The target is sulfopyruvate decarboxylase from Archaea.

Target sequence: MDSSQAVYEALKKAGIDFVVTLPCVNLGEVLKMVECDPEIKHVPVTREEEGFGICAGAFMGGKKPAILMQNSGLGNSVNALASLFKLYQFPVLMVMSHRGTLGEKISAQIPMGKATPKVLDALDIPYFNPKTPEEALKVISDAWSLSETGGTPVGILLDIGFW

Starting binder sequence: MVKIAEKLLEIKKTYEGEEAVARAKKYVRDAAAGFMGDIDEDADYQTVFAIIAKFAALLYLAQEGDVEILKRALRLLRRGEERQERLLRRQ

Modelled complex:
């Protein structure tokens, strides 16, 4: 099973109908599939914190939002996650390309790569790290229900080797 | 967020179509500007605007929210603000 196809199919199975995106190389094929899907409202943004705000508005408006971004965007979004999502118990599915893991070739990515799980833990945000397309399909497809029932963001970390 | 969302609901009950959206968006933008204070239009890169997620959420509601969406949003926001009050009492 192709990795990008598995992620896209999982978003569809989860019922995600609103996707905010940030530019990201590893998510590039997923973004193309989302763009072509008439059942998903796609909102590209340039700032992750704004993207989280849009997701909160969309959720309040009856949508099931996901944000697709590189893990570095987590650092730009800590305040939004704490003071909006956790505080109001709003769900959002966070699909993150996890740079700075084993196999990373750009040294600037390593510090945030190591920090990413620790930041999620500090905010009490549950996350999963599926290693295969088959695992991602199952985990991601169930993730919205976990996020909505728990009243919390849920993270999906897709490391370099996943793609 | 409740006070702004209540005003958005009032606007959407009073006005229709593009006028309702324009008035709602203006209200959110004016509220955001007041929160951030006056910022000189000629200020260079040393003046940094943080995009506050709460105002982005409200701007989405101003643009996309009809009366029924805003009623739902208010229920969610009021529940969250009640929770905030409980958290403050515990501190």
């Amino acid at each position: 099973m192709d990795s990008s196809q598995a992620v896209y199919e999982a978003l569809k199975k989860a019922g995600i109908d609103f996707v905010v995106t940030l530019p990201c190389v590893n998510l590039g094929e997923v973004l193309k599939m989302v763009e072509c899907d008439p059942e998903i409202k796609h909102v590209p943004v340039t700032r992750e914190e704004e993207g989280f705000g849009i997701c909160a508005g969309a959720f309040m408006g009856g949508k099931k939002p996901a944000i697709l971004m590189q893990n570095s965007g987590l650092g730009n979004s800590v305040n939004a996650l704490a003071s909006l999502f956790k505080l109001y118990q709003f769900p959002v599915l966070m699909v993150m390309s996890h740079r700075g893991t084993l196999g990373e070739k750009i040294s600037a990515q390593i510090p945030m790569g190591k920090a990413t799980p620790k930041v999620l833990d500090a905010l009490d945000i549950p996350y999963f790290n599926p290693k295969t397309p088959e695992e991602a399909l199952k985990v991601i497809s169930d993730a919205w229900s976990l996020s909505e029932t728990g009243g919390t963001p849920v993270g999906i970390l897709l490391d370099i080797g996943f793609w | 967020m409740v006070k702004i969302a209540e005003k958005l609901l009032e606007i959407k009950k009073t006005y229709e179509g593009e006028e309702a959206v324009a008035r709602a968006k203006k209200y959110v933008r004016d509220a955001a500007a007041g929160f951030m204070g006056d910022i000189d239009e000629d200020a260079d890169y040393q003046t940094v605007f943080a995009i506050i997620a709460k105002f982005a959420a409200l701007l989405y509601l101003a643009q996309e929210g009809d009366v029924e969406i805003l009623k739902r949003a208010l229920r969610l926001l009021r529940r969250g603000e009640e929770r905030q009050e409980r958290l403050l009492r515990r501190q």

All structures and binding effects described here are computed predictions rather than measurements.

## Design 1: Y60F, E81V, L87Y

In the starting binder, Y60 rests against target F18, G57 and A58, E81 hydrogen-bonds to target Y88, and L87 has no consistent partner. What happens with Y60F, E81V and L87Y together?

The predicted loss is large, and the starting binder remains the working design. The variant cannot be placed reliably on the target. Losing the tyrosine hydroxyl or the glutamate's hydrogen bond could matter, but no single mutation can be blamed.

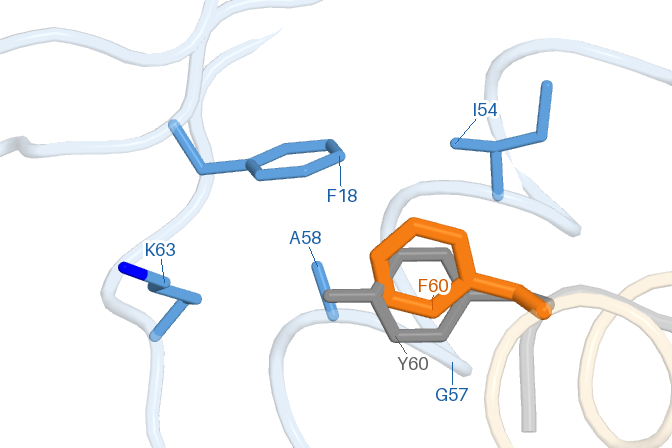
Y60F, with the old side chain in gray, the new one in orange, and target F18, I54, G57, A58 and K63 in blue. The close-ups each come from a single predicted structure, whose polar contacts are dashed; the text counts only contacts that most of the models share.

## Design 2: A53S

Binder A53, in helix 4, touches target A80. What does adding a hydroxyl through A53S do?

Predicted stability is about the same, so the working design keeps alanine. Serine still meets target A80, probably because it needs little extra room.

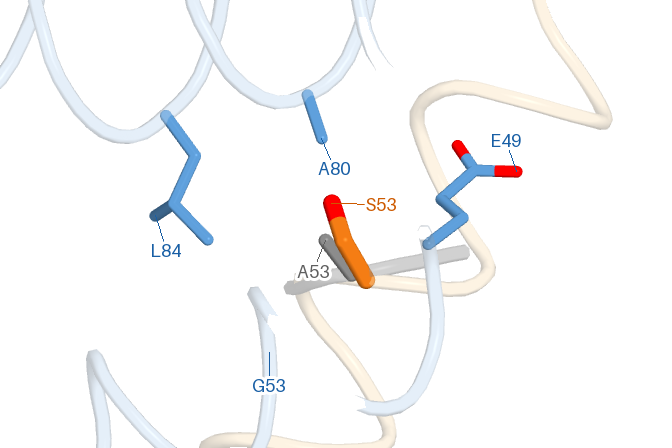
A53S with target E49, G53, A80 and L84.

## Design 3: L77V

In helix 5, binder L77 lies against target M60 and Y88. How does the complex respond to the shorter side chain of L77V?

There is no clear predicted change, and leucine stays. Valine only grazes both residues, which suggests that close packing here is not essential.

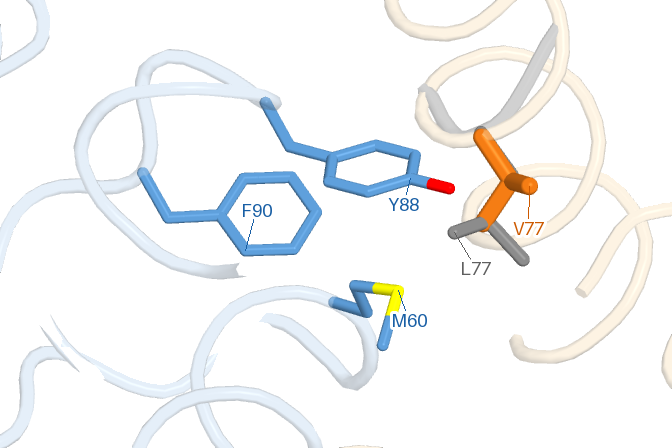
L77V with target M60, Y88 and F90.

## Design 4: R83E

Binder R83, also in helix 5, leans on target Q89. What follows when R83E reverses its charge?

The mutation is predicted to be roughly neutral and is set aside. Glutamate has no lasting contact with the target, so the arginine's contact seems to contribute little.

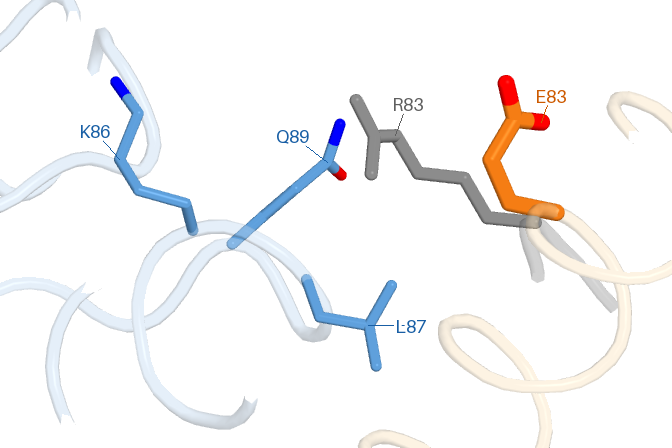
R83E with target K86, L87 and Q89.

## Design 5: K54M

From helix 4, binder K54 brushes target S83 and L84. What comes of making it nonpolar with K54M?

Neither a gain nor a loss is predicted, and lysine remains. The binder shifts, with methionine meeting target G53, A56, M60 and L84. Its neighbors change partners too: binder A53 trades target A80 for E50 and G53, while binder Y60 loses target F18. The new packing may simply offset what is given up.

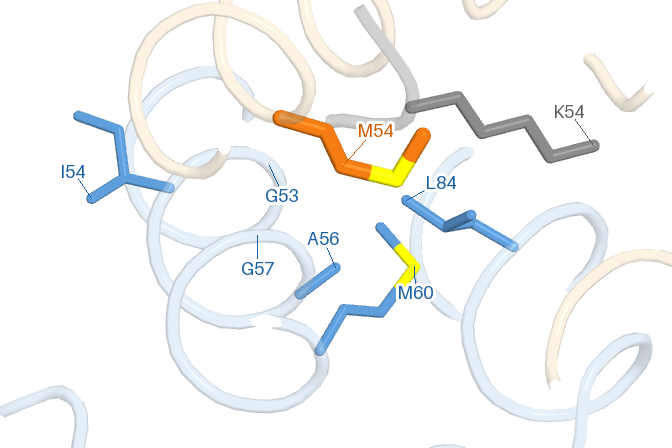
K54M, with the old binder laid onto the new pose, beside target G53, A56, M60 and L84.

## Design 6: Q84F

Binder Q84, in helix 5, touches target L87 and hydrogen-bonds to target Y88. How does an aromatic replacement, Q84F, fare?

It leaves predicted stability much as it was and is not kept. Phenylalanine retains the contact with target L87 but cannot make the hydrogen bond, which appears dispensable.

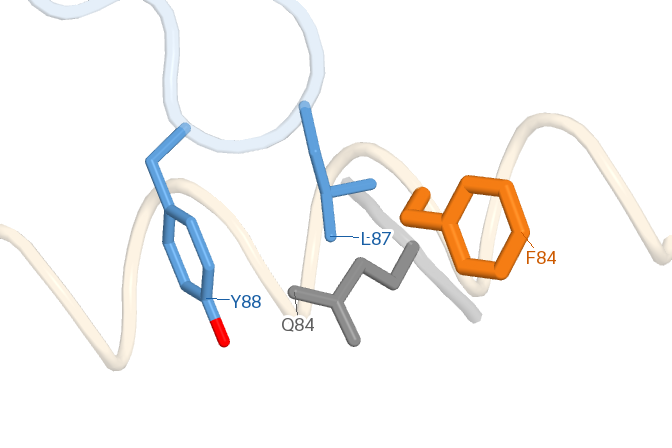
Q84F with target L87 and Y88.

## Design 7: I51Y

Binder I51 sits in the loop before helix 4, without a regular target partner. Does I51Y make a difference?

The prediction hardly moves, so the working design is unchanged. Tyrosine finds no consistent partner either, and its ring presumably goes unused.

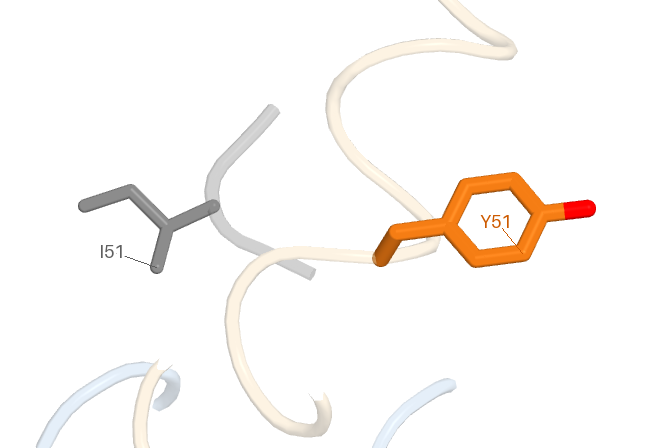
I51Y, with the old binder laid onto the new pose and no target residue near enough to draw.

## Design 8: A73I

Binder A73, in helix 5, sits against target M60. What is the effect of a larger hydrophobic residue, A73I?

It is predicted to destabilize the complex greatly and is discarded. No dependable bound arrangement emerges. A likely explanation is that the space beside target M60 accepts a methyl group but not a bulky, branched side chain.

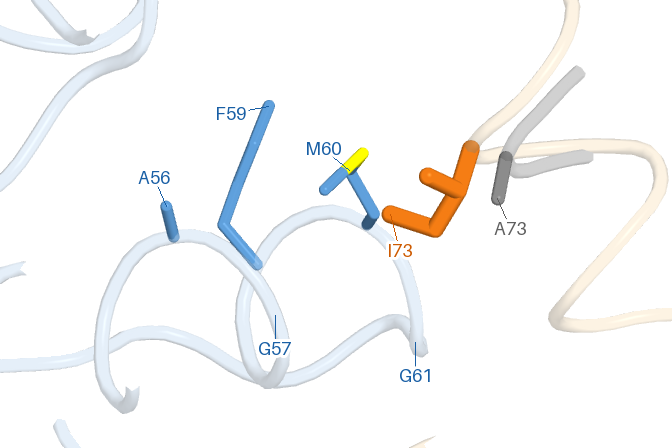
A73I, laid onto the earlier design's pose, with target A56, G57, F59, M60 and G61.

## Design 9: I52P

Binder I52 begins helix 4 and lightly touches target E49. What does proline do here, in I52P?

The result is a predicted gain, and I52P enters the working design. Proline also only skims target E49, and binder I69 loses its contact with target G61, so the contacts do not explain the gain. Proline often suits the start of a helix, where no backbone NH is needed for helical bonding, and its rigid ring may steady this one.

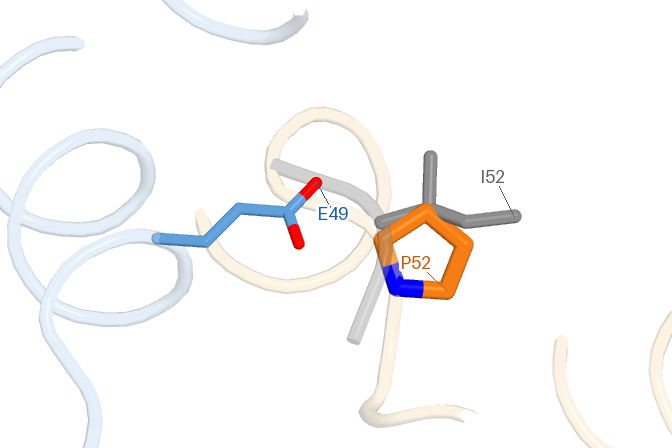
I52P with target E49.

## Design 10: I51R, L76F, Q84R

Binder I51 still lacks a partner, while in helix 5, L76 touches target M60 and Q84 touches target L87. What do I51R, L76F and Q84R do together?

Predicted stability stays level, and none is carried forward. Binder F76 reaches target F59 and F90 as well as M60, binder R84 keeps target L87, and binder R51 makes no regular contact. The wider packing brings no evident benefit, although opposing effects could be cancelling.

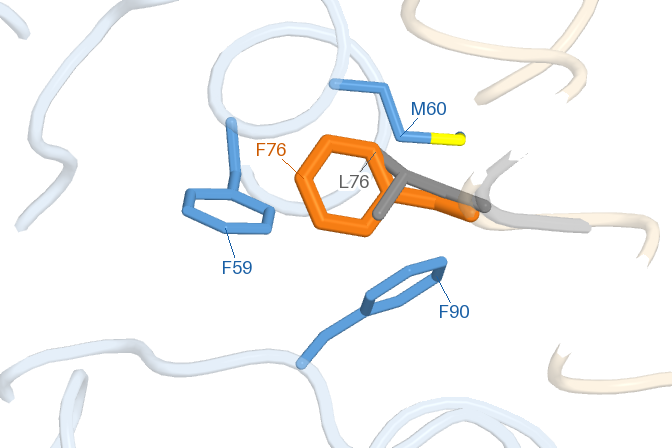
L76F with target F59, M60 and F90.

## Design 11: R83T

Binder R83 continues to rest on target Q89. How does the short, branched side chain of R83T compare?

The two are predicted to be about equal, so arginine stays. Threonine scarcely reaches target Q89, and a backbone hydrogen bond between binder A57 and target G53 disappears. Neither interaction seems decisive.

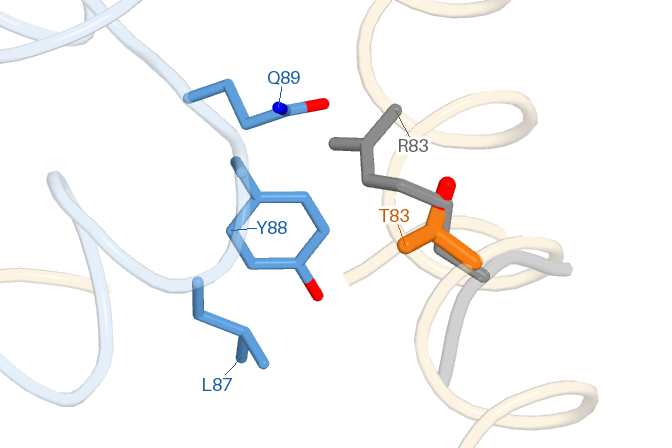
R83T with target L87, Y88 and Q89.

## Design 12: I51N

Binder I51, now next to proline, has no stable hold on the target. What happens with the small polar residue of I51N?

This mutation is predicted to stabilize the complex and joins I52P in the working design. Asparagine hydrogen-bonds to target S83, binder K54 gains a bond to that residue's backbone, and binder I69 returns to target G61. The backbone bond from binder A57 to target G53 is lost. A short amide may fit this polar spot in a way that tyrosine and arginine do not, and it could also cap the start of helix 4.

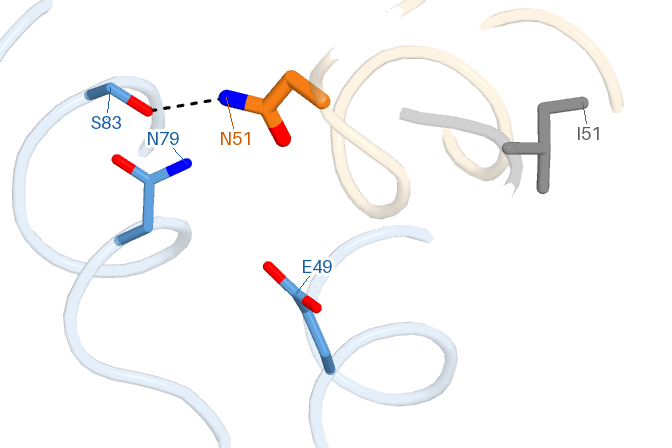
I51N, with the old binder laid onto the new pose, beside target E49, N79 and S83.

## Design 13: A53L, A56S, A73M

Binder A53 meets target A80, binder A56 in the same helix meets target E50 and G53, and binder A73 meets target M60. What results from A53L, A56S and A73M?

A large predicted loss follows, and the alanines stay. The binder's placement becomes uncertain. Crowding is plausible, especially given A73I, but the effects of these mutations cannot be separated.

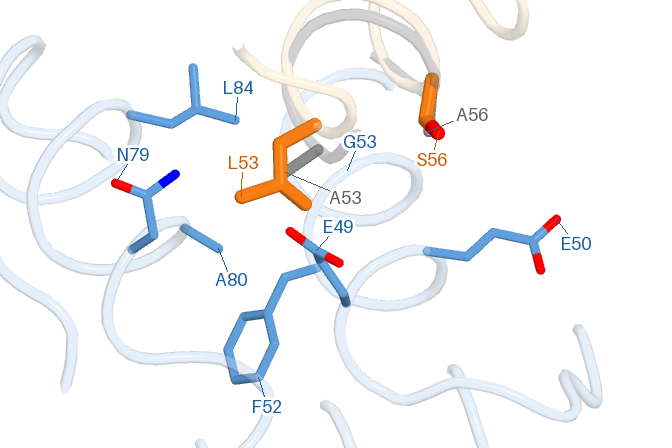
A53L and A56S with target E49, E50, G53 and A80.

## Design 14: R83A

What if R83A trims away most of the binder side chain that lies along target Q89?

Little changes in predicted stability, and the working design stands. Alanine makes only glancing contact with target Q89, while binder K54 gains target L84 and binder L76 loses target F90. Together with R83E and R83T, this points to a tolerant position.

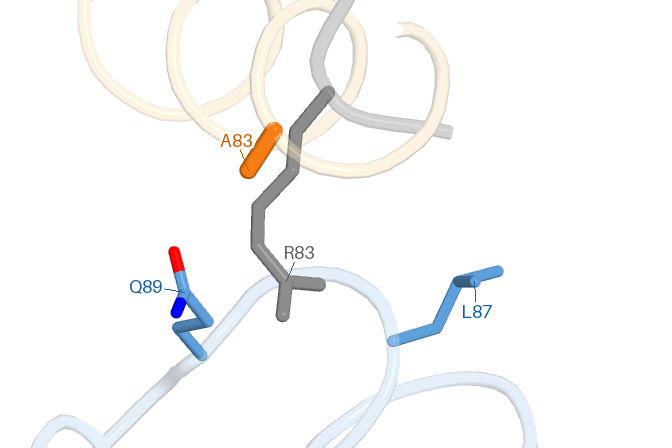
R83A with target L87 and Q89.

## Design 15: Y60I

The ring of binder Y60, in helix 4, covers target F18, G57 and A58. How does the aliphatic side chain of Y60I perform?

The complex is predicted to be much less stable, so tyrosine is retained. Isoleucine touches target I54 and G57 but misses F18 and A58. Elsewhere, contacts with target E50 and G61 go, while binder K54 settles against target S83. A long, flat ring probably covers this surface better than a short, branched chain.

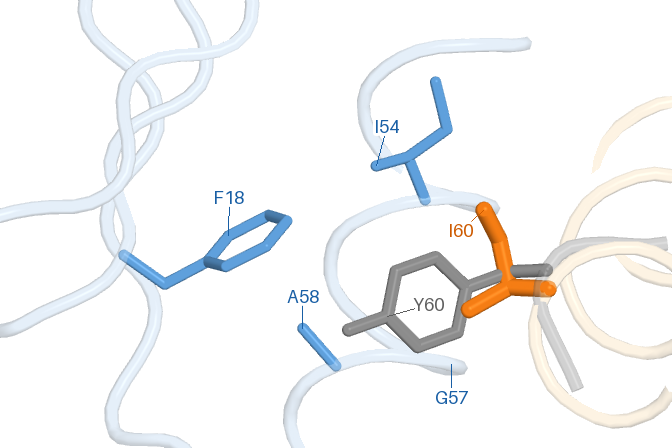
Y60I with target F18, I54, G57 and A58.

## Design 16: A57L, L61E, R72L

In helix 4, binder A57 faces target G53 and binder L61 touches target M60, whose backbone accepts a hydrogen bond from binder R72 in helix 5. Where do A57L, L61E and R72L lead?

They bring a large predicted loss and are dropped. Without a trustworthy bound structure, the cause stays open. Leucine may crowd target G53, glutamate puts charge by a hydrophobic methionine, and R72L removes a hydrogen-bond donor.

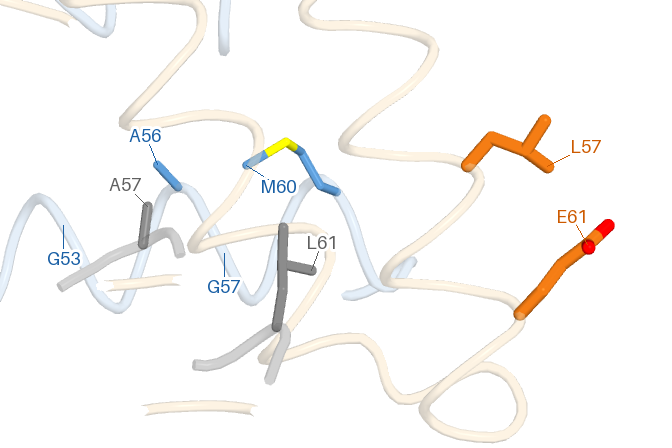
A57L and L61E, laid onto the earlier design's pose, with target G53, A56, G57 and M60.

## Design 17: A57I, R83Y, Q84V

Binder A57, R83 and Q84 touch target G53, Q89 and L87, respectively. What is the combined effect of A57I, R83Y and Q84V?

The set is predicted to destabilize the complex strongly and is not adopted. Binder I57 contacts target G53, A56, M60 and L84, while binder V84 keeps target L87 and binder Y83 grazes it. Since binder positions 83 and 84 tolerate other mutations, A57I is the likeliest cause, though it is not tested alone. Despite its added contacts, its bulk may keep the helix from seating well.

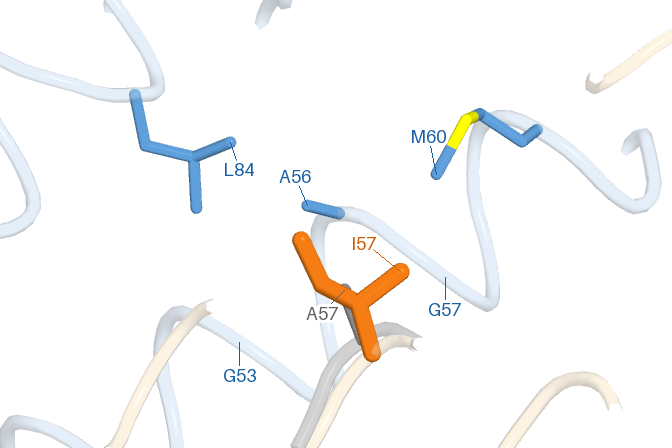
A57I with target G53, A56, G57, M60 and L84.

## Design 18: F49R, A53S, K54W

Binder F49, in helix 3, has no persistent target contact, binder A53 touches target A80, and binder K54 hydrogen-bonds to the backbone of target S83. What do F49R, A53S and K54W bring?

They give a predicted gain, and all are carried forward. Tryptophan keeps the backbone bond and also lies against target L84 and Y88. Binder S53 stays on target A80, and binder R49 has no regular partner. Binder N51 switches its hydrogen bond from target S83 to N79, binder M1 leaves target L84 and forms a backbone bond to Y88, and binder I69 loses target G61.

Tryptophan's pairing of an NH donor with a broad nonpolar face is a plausible reason, as A53S alone was neutral earlier. Still, no design isolates K54W, so the gain belongs to the set.

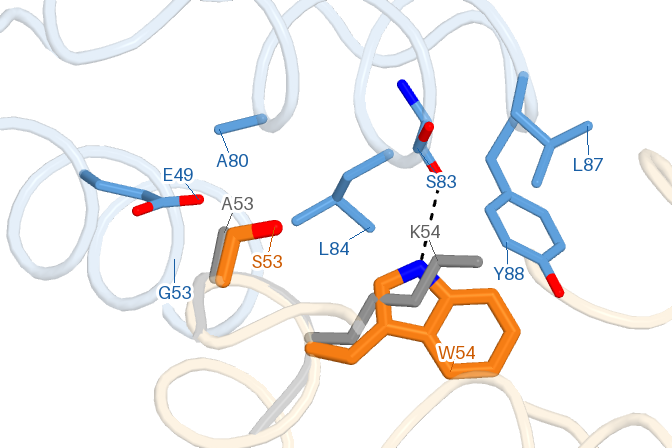
K54W and A53S with target A80, S83, L84 and Y88.

## What this target wants

The best design carries F49R, I51N, I52P, A53S and K54W, and is predicted to form a far more stable complex than the starting binder.

Final binder sequence: MVKIAEKLLEIKKTYEGEEAVARAKKYVRDAAAGFMGDIDEDADYQTVRANPSWFAALLYLAQEGDVEILKRALRLLRRGEERQERLLRRQ

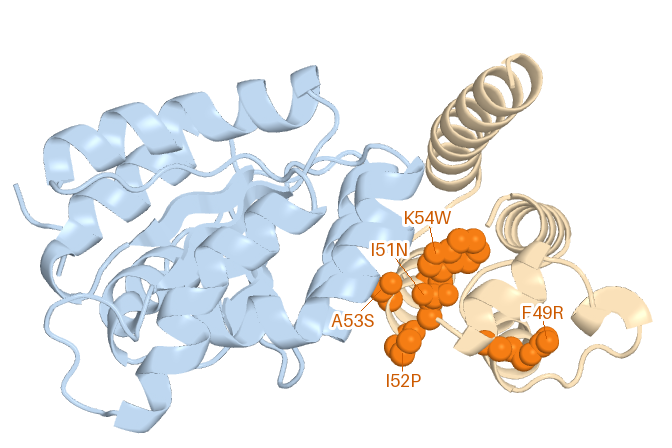
The final complex, with the target in pale blue, the binder in pale orange, and side chains that differ from the start as orange spheres.

Binder helices 4 and 5 carry most of the modelled interface. Along helix 4, the predictions favor small side chains: alanine or serine at 53 against target A80, and alanine at 56 and 57 over target G53. They also favor tyrosine at binder position 60, across target F18, G57 and A58. Around target M60, the favored arrangement keeps binder A73 small, with nonpolar neighbors at 61, 76 and 77 and binder R72 bonding to the target backbone.

The predicted gains cluster near the start of helix 4. They favor asparagine at binder position 51 for a hydrogen bond to target N79 or S83, proline at 52 and, as part of a combination, tryptophan at 54 against target S83, L84 and Y88. Binder positions 83 and 84 accept several substitutions without benefit.

The predictions argue against replacing binder Y60 with isoleucine or enlarging binder A73. With less certainty, because these mutations come in groups, they also disfavor bulk at binder positions 53 and 57, charge at 61, and removing the hydrogen bonds of binder R72 and E81.